The site considered here, on an N-acetyltransferase domain-containing protein, posed an awkward chemical problem: its helices, strands and glycine-rich loops carried charges of both signs but few large hydrophobic side chains. Water solvates such surfaces well, and a binder has to repay the cost of displacing it.

Target sequence: MLHHTITRLPAEDFHDSVKGLAGLLADVVADGSSLGFLFPFDQDEAAAWWHTRQPAVSDGSLAVWVAHGPGGIVGTVSLALERKPNGRHRAEIVKLMVHRDARGQGLARALLATAEQAAARAGVTLLLLDTVTGSAADHLYLAAGWTRYGIVPGYAVDPAGSPEDCSFHYKQLA

Starting 66-residue minibinder: MPAVFREFETEENRGMMAYNSENLAEQLAAYERKGLSDEEAKRQFRNWLDQAKDIYDDYKREKGLI

The two are predicted to dock like this:
Amino acid sequence: MLHHTITRLPAEDFHDSVKGLAGLLADVVADGSSLGFLFPFDQDEAAAWWHTRQPAVSDGSLAVWVAHGPGGIVGTVSLALERKPNGRHRAEIVKLMVHRDARGQGLARALLATAEQAAARAGVTLLLLDTVTGSAADHLYLAAGWTRYGIVPGYAVDPAGSPEDCSFHYKQLA
Amino acid sequence: MPAVFREFETEENRGMMAYNSENLAEQLAAYERKGLSDEEAKRQFRNWLDQAKDIYDDYKREKGLI
Repeated sequence: MLHHTITRLPAEDFHDSVKGLAGLLADVVADGSSLGFLFPFDQDEAAAWWHTRQPAVSDGSLAVWVAHGPGGIVGTVSLALERKPNGRHRAEIVKLMVHRDARGQGLARALLATAEQAAARAGVTLLLLDTVTGSAADHLYLAAGWTRYGIVPGYAVDPAGSPEDCSFHYKQLA
Repeated sequence: MPAVFREFETEENRGMMAYNSENLAEQLAAYERKGLSDEEAKRQFRNWLDQAKDIYDDYKREKGLI
């Protein structure tokens, strides 16, 4: 079915995976994806950003999955658990990305499903995310059973600084 | 379809574009608002198409069409 193996990164392996994660992030941002970063953005900056995620990975509040292809990490998704005492039943899907050479193969949907299933097993009953309005990811979430509950005009800027509207989605889990 | 994107209106893309028509309209509106050069708009649209094809293929499998 899929030509990629999706695995969760345990905390002890996260540091050693940062180089591959940084390569993926830098490439996807260079390609114009709106993931919260601005040009200029290179692999060193991407690695620095991923290193800031280590404390959350270590304390279990952030789970990171990766998909490996022949040349290394070609996809990732993260699940961020809510830490507020009244919100421990909810989580966010963040940083879903697929390398341009691995697109068109169902990998984004597989990564999303992996994170959703893990959230359900962890007792999460509500997932949230936001994405650029009109992006393929916007439709991906709708097709995966998410509900778009709002569009916020000018919520973000793309890497070149141009304003983008963002769609906000939720999904209730059983 | 704006003239800059007509090269992508192929028979093989017809079903996928129809399935994704509302999302496609939102994406085209976003390109217009950004004022992208033709070259950059085409590059971003190619990336969008690859991902949209993936979504359409999943739909076709679910419906038994492939």

All structures and binding outcomes below were computed, and none was measured. Each variant was made from, and compared with, the template, meaning the best design up to that point. Substitutions were always in the binder.

## Variant 1

Following asparagine 20 to phenylalanine, glutamate 26 to alanine and glutamine 51 to glutamate, the binder was predicted to bind more weakly. The first two sat on helix 2 and the third on helix 3. Neither design could be placed reliably on the target, so contacts offered no explanation.

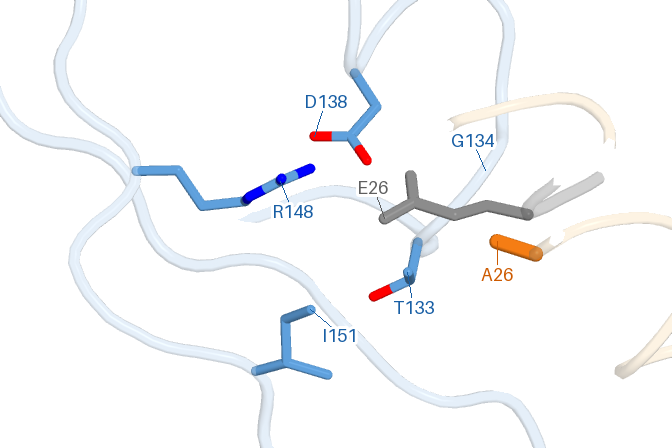
Glutamate 26 (gray, old) to alanine (orange, new), with target residues in blue, including Thr133, Asp138 and Arg148. Throughout, dashed lines are the polar contacts of just the one model drawn; the description keeps to bonds found in a majority of the models.

## Variant 2

Modelled binding with asparagine 47 to lysine, tryptophan 48 to isoleucine and isoleucine 55 to glycine worsened. Placement remained uncertain, though helix 3 plausibly suffered from losing hydrophobic bulk and gaining a flexible glycine.

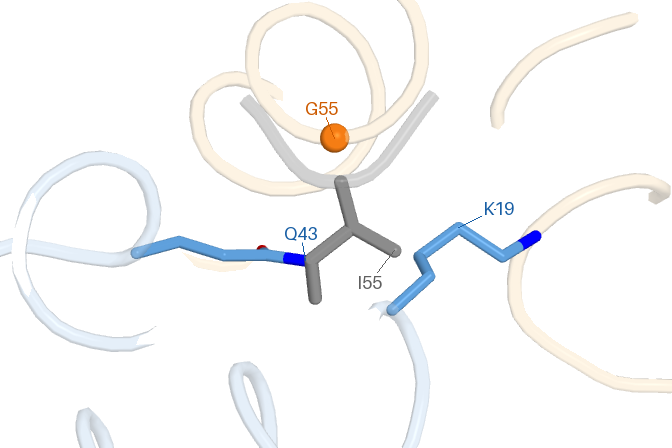
Isoleucine 55 to glycine, with target Lys19 and Gln43 and the old binder overlaid on the new pose.

## Variant 3

Asparagine 23 to valine with glutamine 51 to glutamate was evaluated, and the prediction was favorable. This became the template, now with a defined binding mode. Val23 rested against target Gly134, Asp138 and His139, while Glu51 formed a salt bridge with target Arg103. A compact nonpolar group and a complementary charge could both have helped, although Glu51 had not been enough in variant 1.

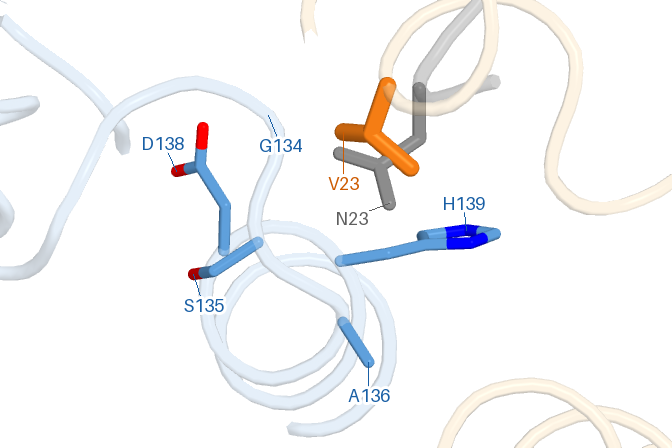
Asparagine 23 to valine, with target Gly134, Asp138 and His139.

## Variant 4

As a result of asparagine 20 to tyrosine and aspartate 58 to glutamate, predicted affinity fell sharply, and the binding mode became uncertain. Asn20 had hydrogen-bonded to target His139, whereas Asp58 on helix 3 only grazed target Gly106 and Arg109. A rigid ring may have crowded the histidine.

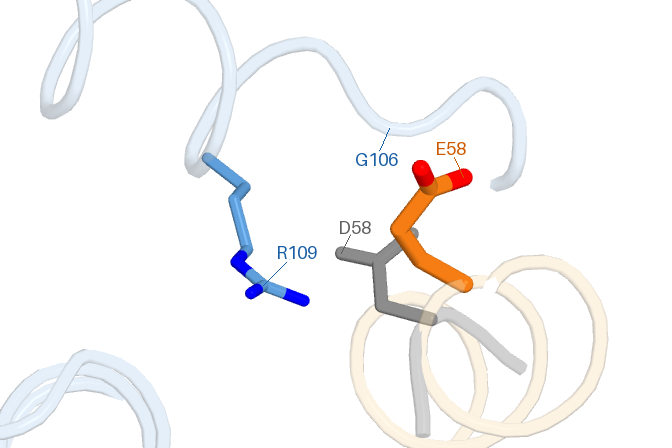
Aspartate 58 to glutamate, with target Gly106 and Arg109.

## Variant 5

The variant with tyrosine 19 to asparagine, glutamine 27 to leucine and glutamate 62 to glutamine looked like a far worse binder in the model, with no reliable placement. On helix 2, Tyr19 had covered target His139 and Gln27 had met target Gly134. On helix 3, Glu62 had paired with target Arg109, a salt bridge that neutral glutamine could not keep.

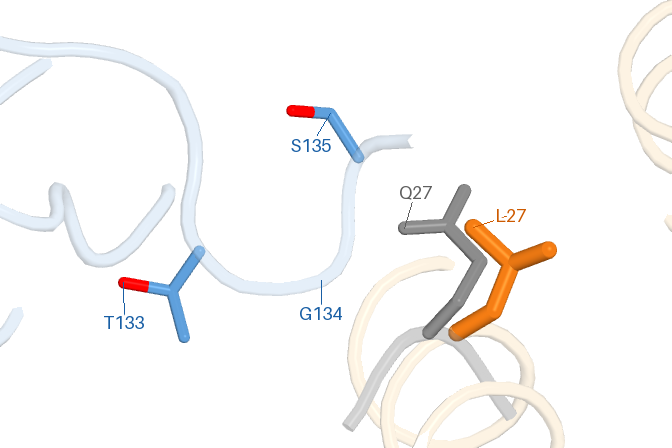
Glutamine 27 to leucine, overlaid on the template's pose, with target Thr133, Gly134 and Ser135.

## Variant 6

In predicted binding, tyrosine 19 to serine, arginine 33 to glutamate and glutamate 62 to leucine were a large step backward. The same ring and salt bridge were removed, and helix 2 gained an acid where Arg33 had brushed target Asp165, possibly adding repulsion. No convincing complex emerged.

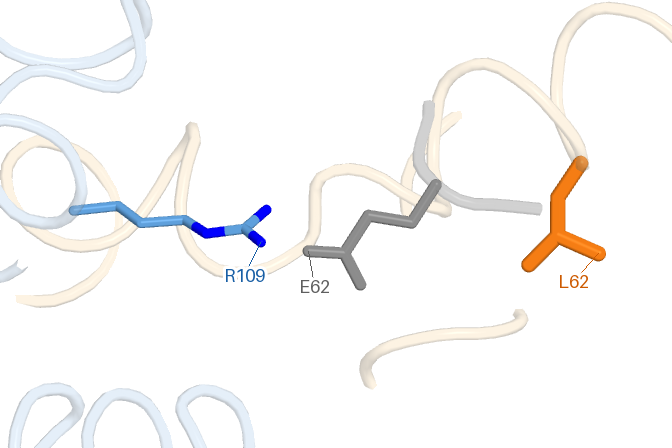
Glutamate 62 to leucine, overlaid on the template's pose, with target Arg109.

## Variant 7

Following glutamate 51 to arginine and aspartate 58 to glutamine, the binder was expected to bind much more weakly. Its position became unclear, perhaps because the acid paired with target Arg103 had become a like charge.

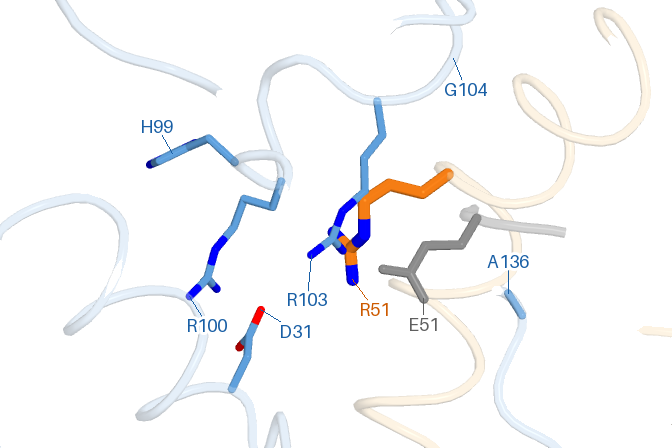
Glutamate 51 to arginine, overlaid on the template's pose, with target Arg100, Arg103 and Gly104.

## Variant 8

Computed binding with arginine 43 to lysine, alanine 52 to glutamate and glutamate 62 to tryptophan worsened greatly, leaving no dependable fit. Helix 3 had made salt bridges from Arg43 to target Asp31 and from Glu62 to target Arg109. Lysine shortened one partner, tryptophan removed the other's charge, and Glu52 may have been too large near target Ala136.

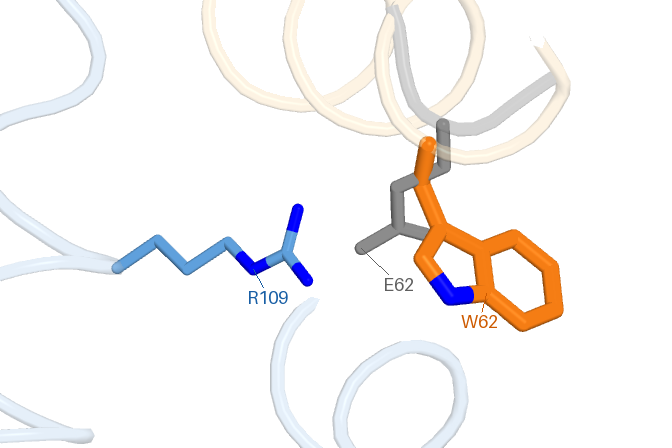
Glutamate 62 to tryptophan, overlaid on the template's pose, with target Arg109.

## Variant 9

For tyrosine 19 to isoleucine with asparagine 47 to arginine, the prediction was strongly unfavorable, and the binder lacked a settled position. Isoleucine probably could not mimic a flat ring against target His139. Asn47 had hydrogen-bonded to target Asp31, and offering that acid a longer, positive partner did not rescue the combination.

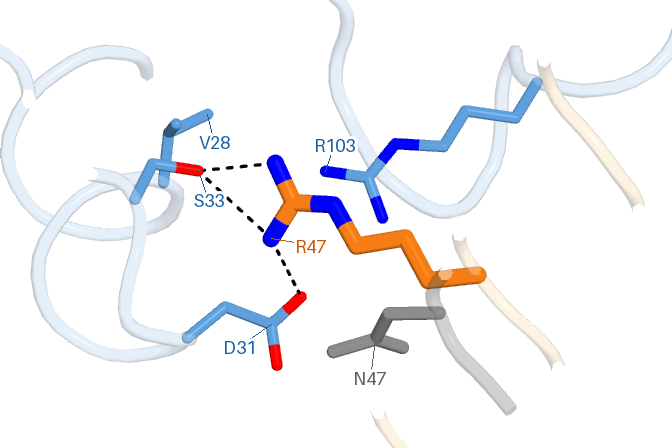
Asparagine 47 to arginine, with target Asp31 and Arg103.

## Variant 10

As a result of asparagine 20 to methionine and lysine 60 to arginine, predicted affinity rose greatly, and both were carried forward. Met20 gave up the hydrogen bond to target His139 but lay against that ring and target Ala136, while binder Tyr19 picked up a hydrogen bond to the histidine. Position 60 on helix 3 made no lasting contact either way, so flexible methionine seemed the likelier contributor, though it was not tested alone.

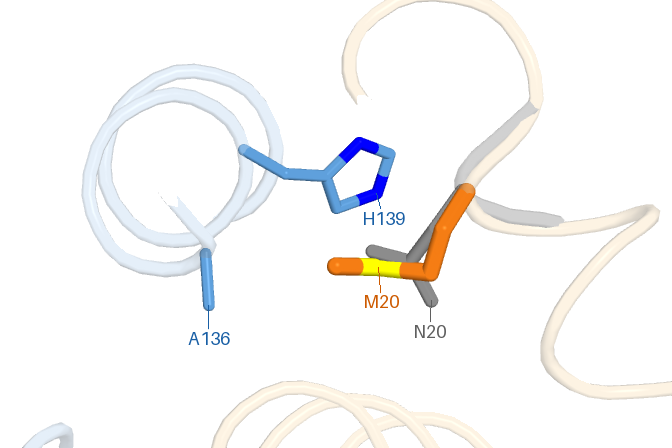
Asparagine 20 to methionine, with target Ala136 and His139.

## Variant 11

The variant with arginine 43 to lysine, tryptophan 48 to threonine and glutamate 51 to methionine looked far worse in the model and could not be placed reliably. Trp48 had hydrogen-bonded to the target's Gly134 backbone and leaned on its Ser135, probably beyond threonine's reach. The charge pairing with target Arg103 was also removed, and that with target Asp31 altered.

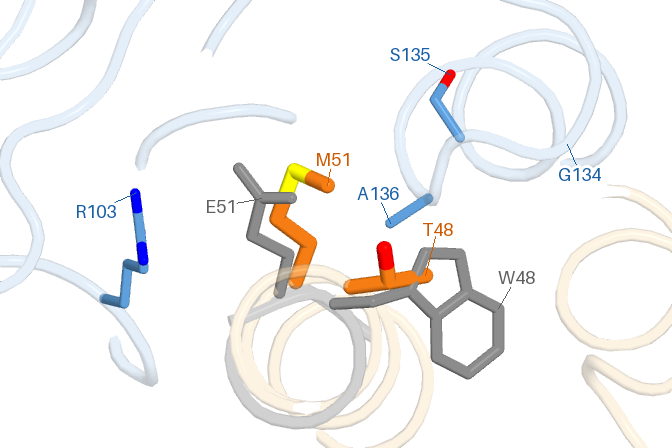
Glutamate 51 to methionine and tryptophan 48 to threonine, overlaid on the template's pose, with target Arg103, Gly134 and Ser135.

## Variant 12

In predicted binding, methionine 20 to serine, aspartate 50 to alanine and aspartate 58 to tryptophan were an improvement, giving a new template. Where Asp58 had hardly reached the target, Trp58 lay across its Arg109, Ala143 and Ala144, plausibly because indole suits both arginine and methyl groups. Ser20 took over from Tyr19 in hydrogen-bonding to target His139. Position 50 stayed peripheral, skimming target Gly104 instead of Arg103.

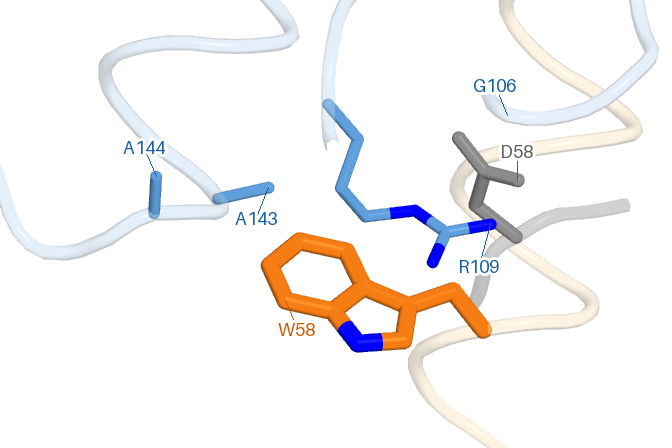
Aspartate 58 to tryptophan, with target Arg109, Ala143 and Ala144.

## Variant 13

Following valine 23 to aspartate, glutamine 27 to phenylalanine and tryptophan 58 to aspartate, modelled binding was much weaker, with no clear binding mode. Charge at position 23 was a likely culprit, since it would have had to shed water against target Gly134 and His139, near the target's acidic Asp138.

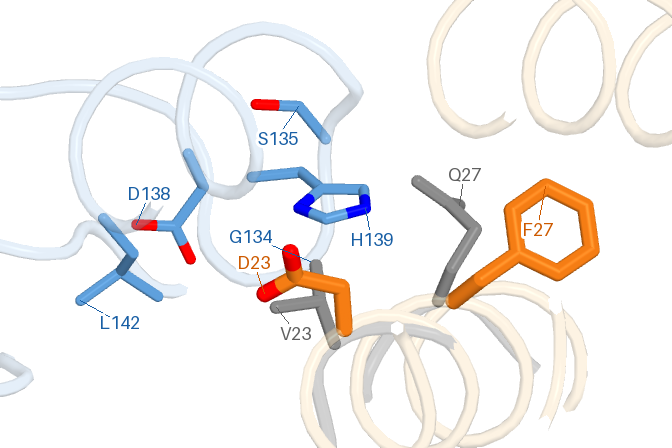
Valine 23 to aspartate and glutamine 27 to phenylalanine, overlaid on the template's pose, with target Gly134, Asp138 and His139.

## Variant 14

Predicted binding with valine 23 to proline, glutamate 26 to alanine and glutamine 27 to phenylalanine roughly held. Pro23 still met target His139, while Phe27 lost glutamine's hydrogen bond to the target's Ser135 backbone. Removing Glu26 cost a salt bridge with target Arg148 but relieved a like-charge approach to target Asp138, effects that may have cancelled. The template was kept.

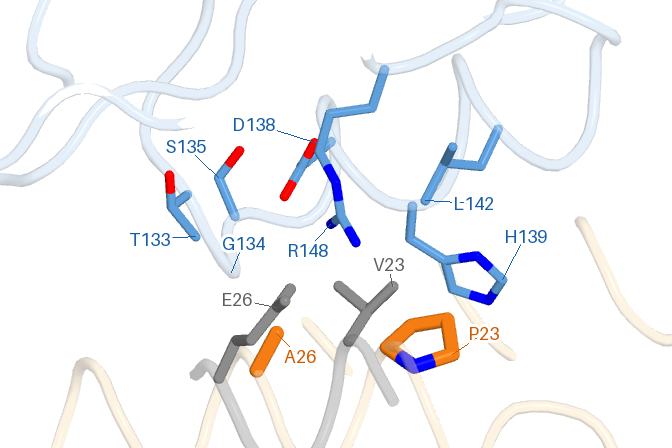
Glutamate 26 to alanine and valine 23 to proline, with target Asp138, His139 and Arg148.

## Variant 15

Glutamine 27 to glutamate with alanine 52 to glycine drew a strongly unfavorable prediction and no trustworthy placement. Glutamate lacked the amide donor that may have served the target's Ser135 backbone. Ala52 had only brushed target His139, so any harm from glycine perhaps came through loosening helix 3.

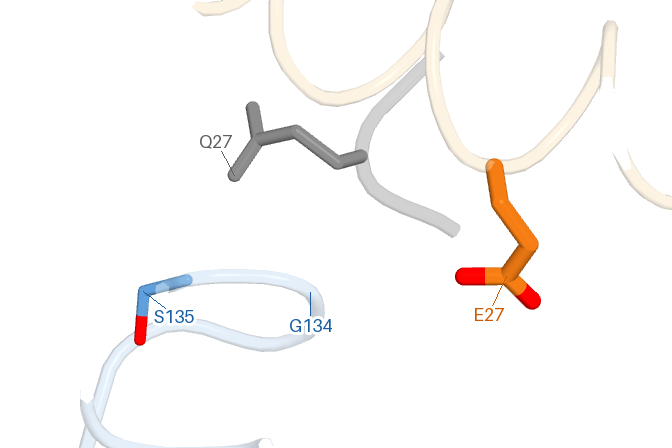
Glutamine 27 to glutamate, overlaid on the template's pose, with target Gly134 and Ser135.

## Variant 16

As a result of glutamine 27 to arginine and glutamate 51 to arginine, computed affinity decreased. Both positions kept their packing but lost hydrogen bonds to the target backbone, at Ser135 and Gly104 respectively. Arg51 also put positive charge beside target Arg103, which probably added repulsion.

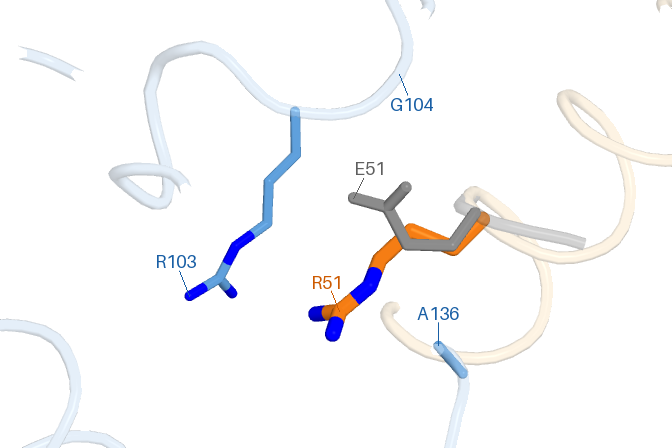
Glutamate 51 to arginine, with target Arg103, Gly104 and Ala136.

## Variant 17

The variant with glutamine 27 to tryptophan, arginine 43 to tyrosine and tryptophan 58 to aspartate looked about equal to the template in the model, and was not adopted. Trp27 still covered target Gly134. Tyr43 hydrogen-bonded to target Asp31 and Arg100, replacing an arginine attracted by one and probably repelled by the other. Asp58 formed a salt bridge with target Arg109 as binder Asp54 lost its own. Gains and losses apparently balanced.

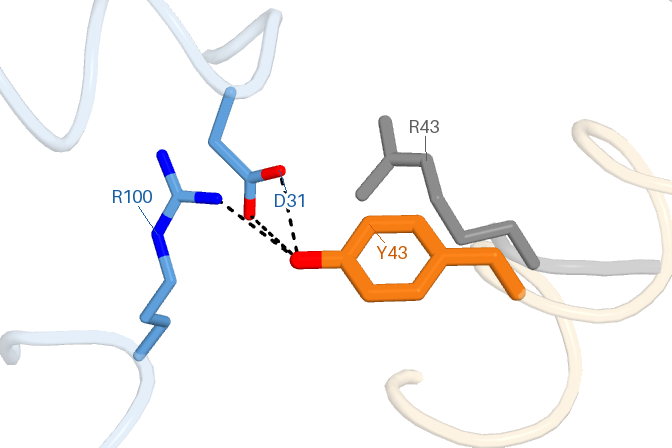
Arginine 43 to tyrosine, with target Asp31 and Arg100.

## Variant 18

In predicted binding, valine 23 to leucine with tryptophan 58 to aspartate was a large step backward. Leu23 extended valine's contacts to target Asp138 and Leu142, while Asp58 again displaced Asp54 as the partner of target Arg109. These contacts did not readily explain the drop. Leucine may have fitted awkwardly, or tryptophan's lost packing may have gone uncompensated this time.

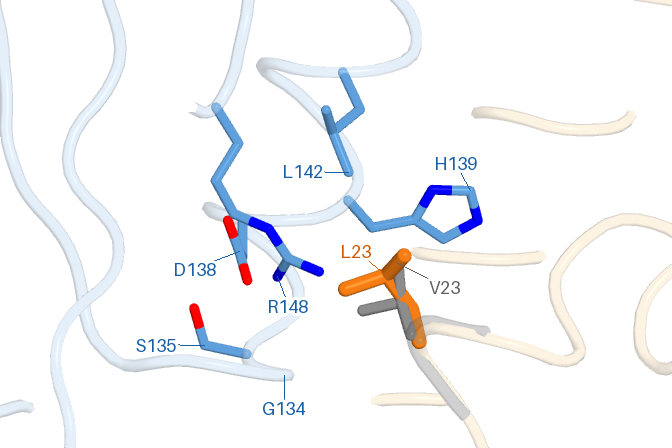
Valine 23 to leucine, with target Gly134, Asp138, His139 and Leu142.

## Variant 19

Following lysine 34 to histidine and glutamate 51 to leucine, the binder was predicted to bind far more weakly and lost its defined position. Lys34 on helix 2 had bridged target Asp158 and Glu164, a job that seemed ill suited to a shorter, mostly neutral histidine. Leucine's side chain could not hydrogen-bond to the target's Gly104 backbone.

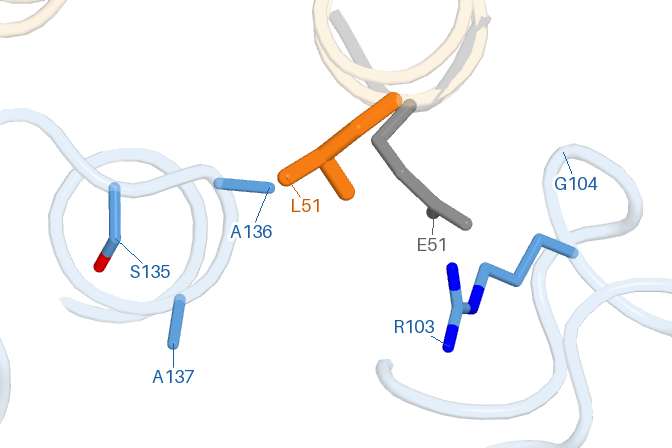
Glutamate 51 to leucine, overlaid on the template's pose, with target Arg103, Gly104 and Ala136.

## What the target wants

Variant 12 was the best design, with far better predicted binding than the start. It carried the new residues Ser20, Val23, Ala50, Glu51, Trp58 and Arg60.

Final sequence: MPAVFREFETEENRGMMAYSSEVLAEQLAAYERKGLSDEEAKRQFRNWLAEAKDIYDWYRREKGLI

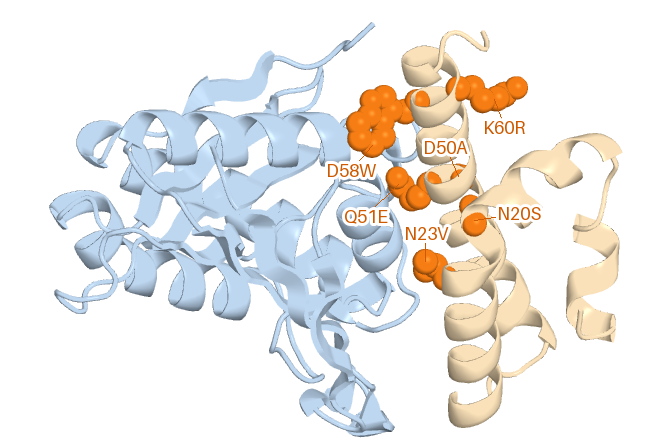
The final complex, with the target pale blue, the binder pale orange and side chains changed from the start as orange spheres.

Because substitutions always came in groups, each positional preference remained an inference. On binder helix 2, the predictions favored surrounding target His139 with an aromatic Tyr19, serine or methionine at 20, and a compact nonpolar residue at 23. Charge pairs flanked this patch: Glu22 and Glu26 with target Arg148, Arg33 with target Asp165, and Lys34 with target Asp158 and Glu164.

On helix 3, they favored Trp48 against the target's Gly134 loop, hydrophobic Ile55 on target His139 and Leu140, and an acid at 51 beside target Arg103. Arginine or tyrosine at 43 served target Asp31, while Asp54 and Trp58 engaged target Arg109, although the tryptophan was replaceable in one combination.

The predictions disfavored combinations that removed the ring at 19, put a ring at 20, placed aspartate or leucine at 23, made 51 positive or nonpolar, or introduced glycine into helix 3.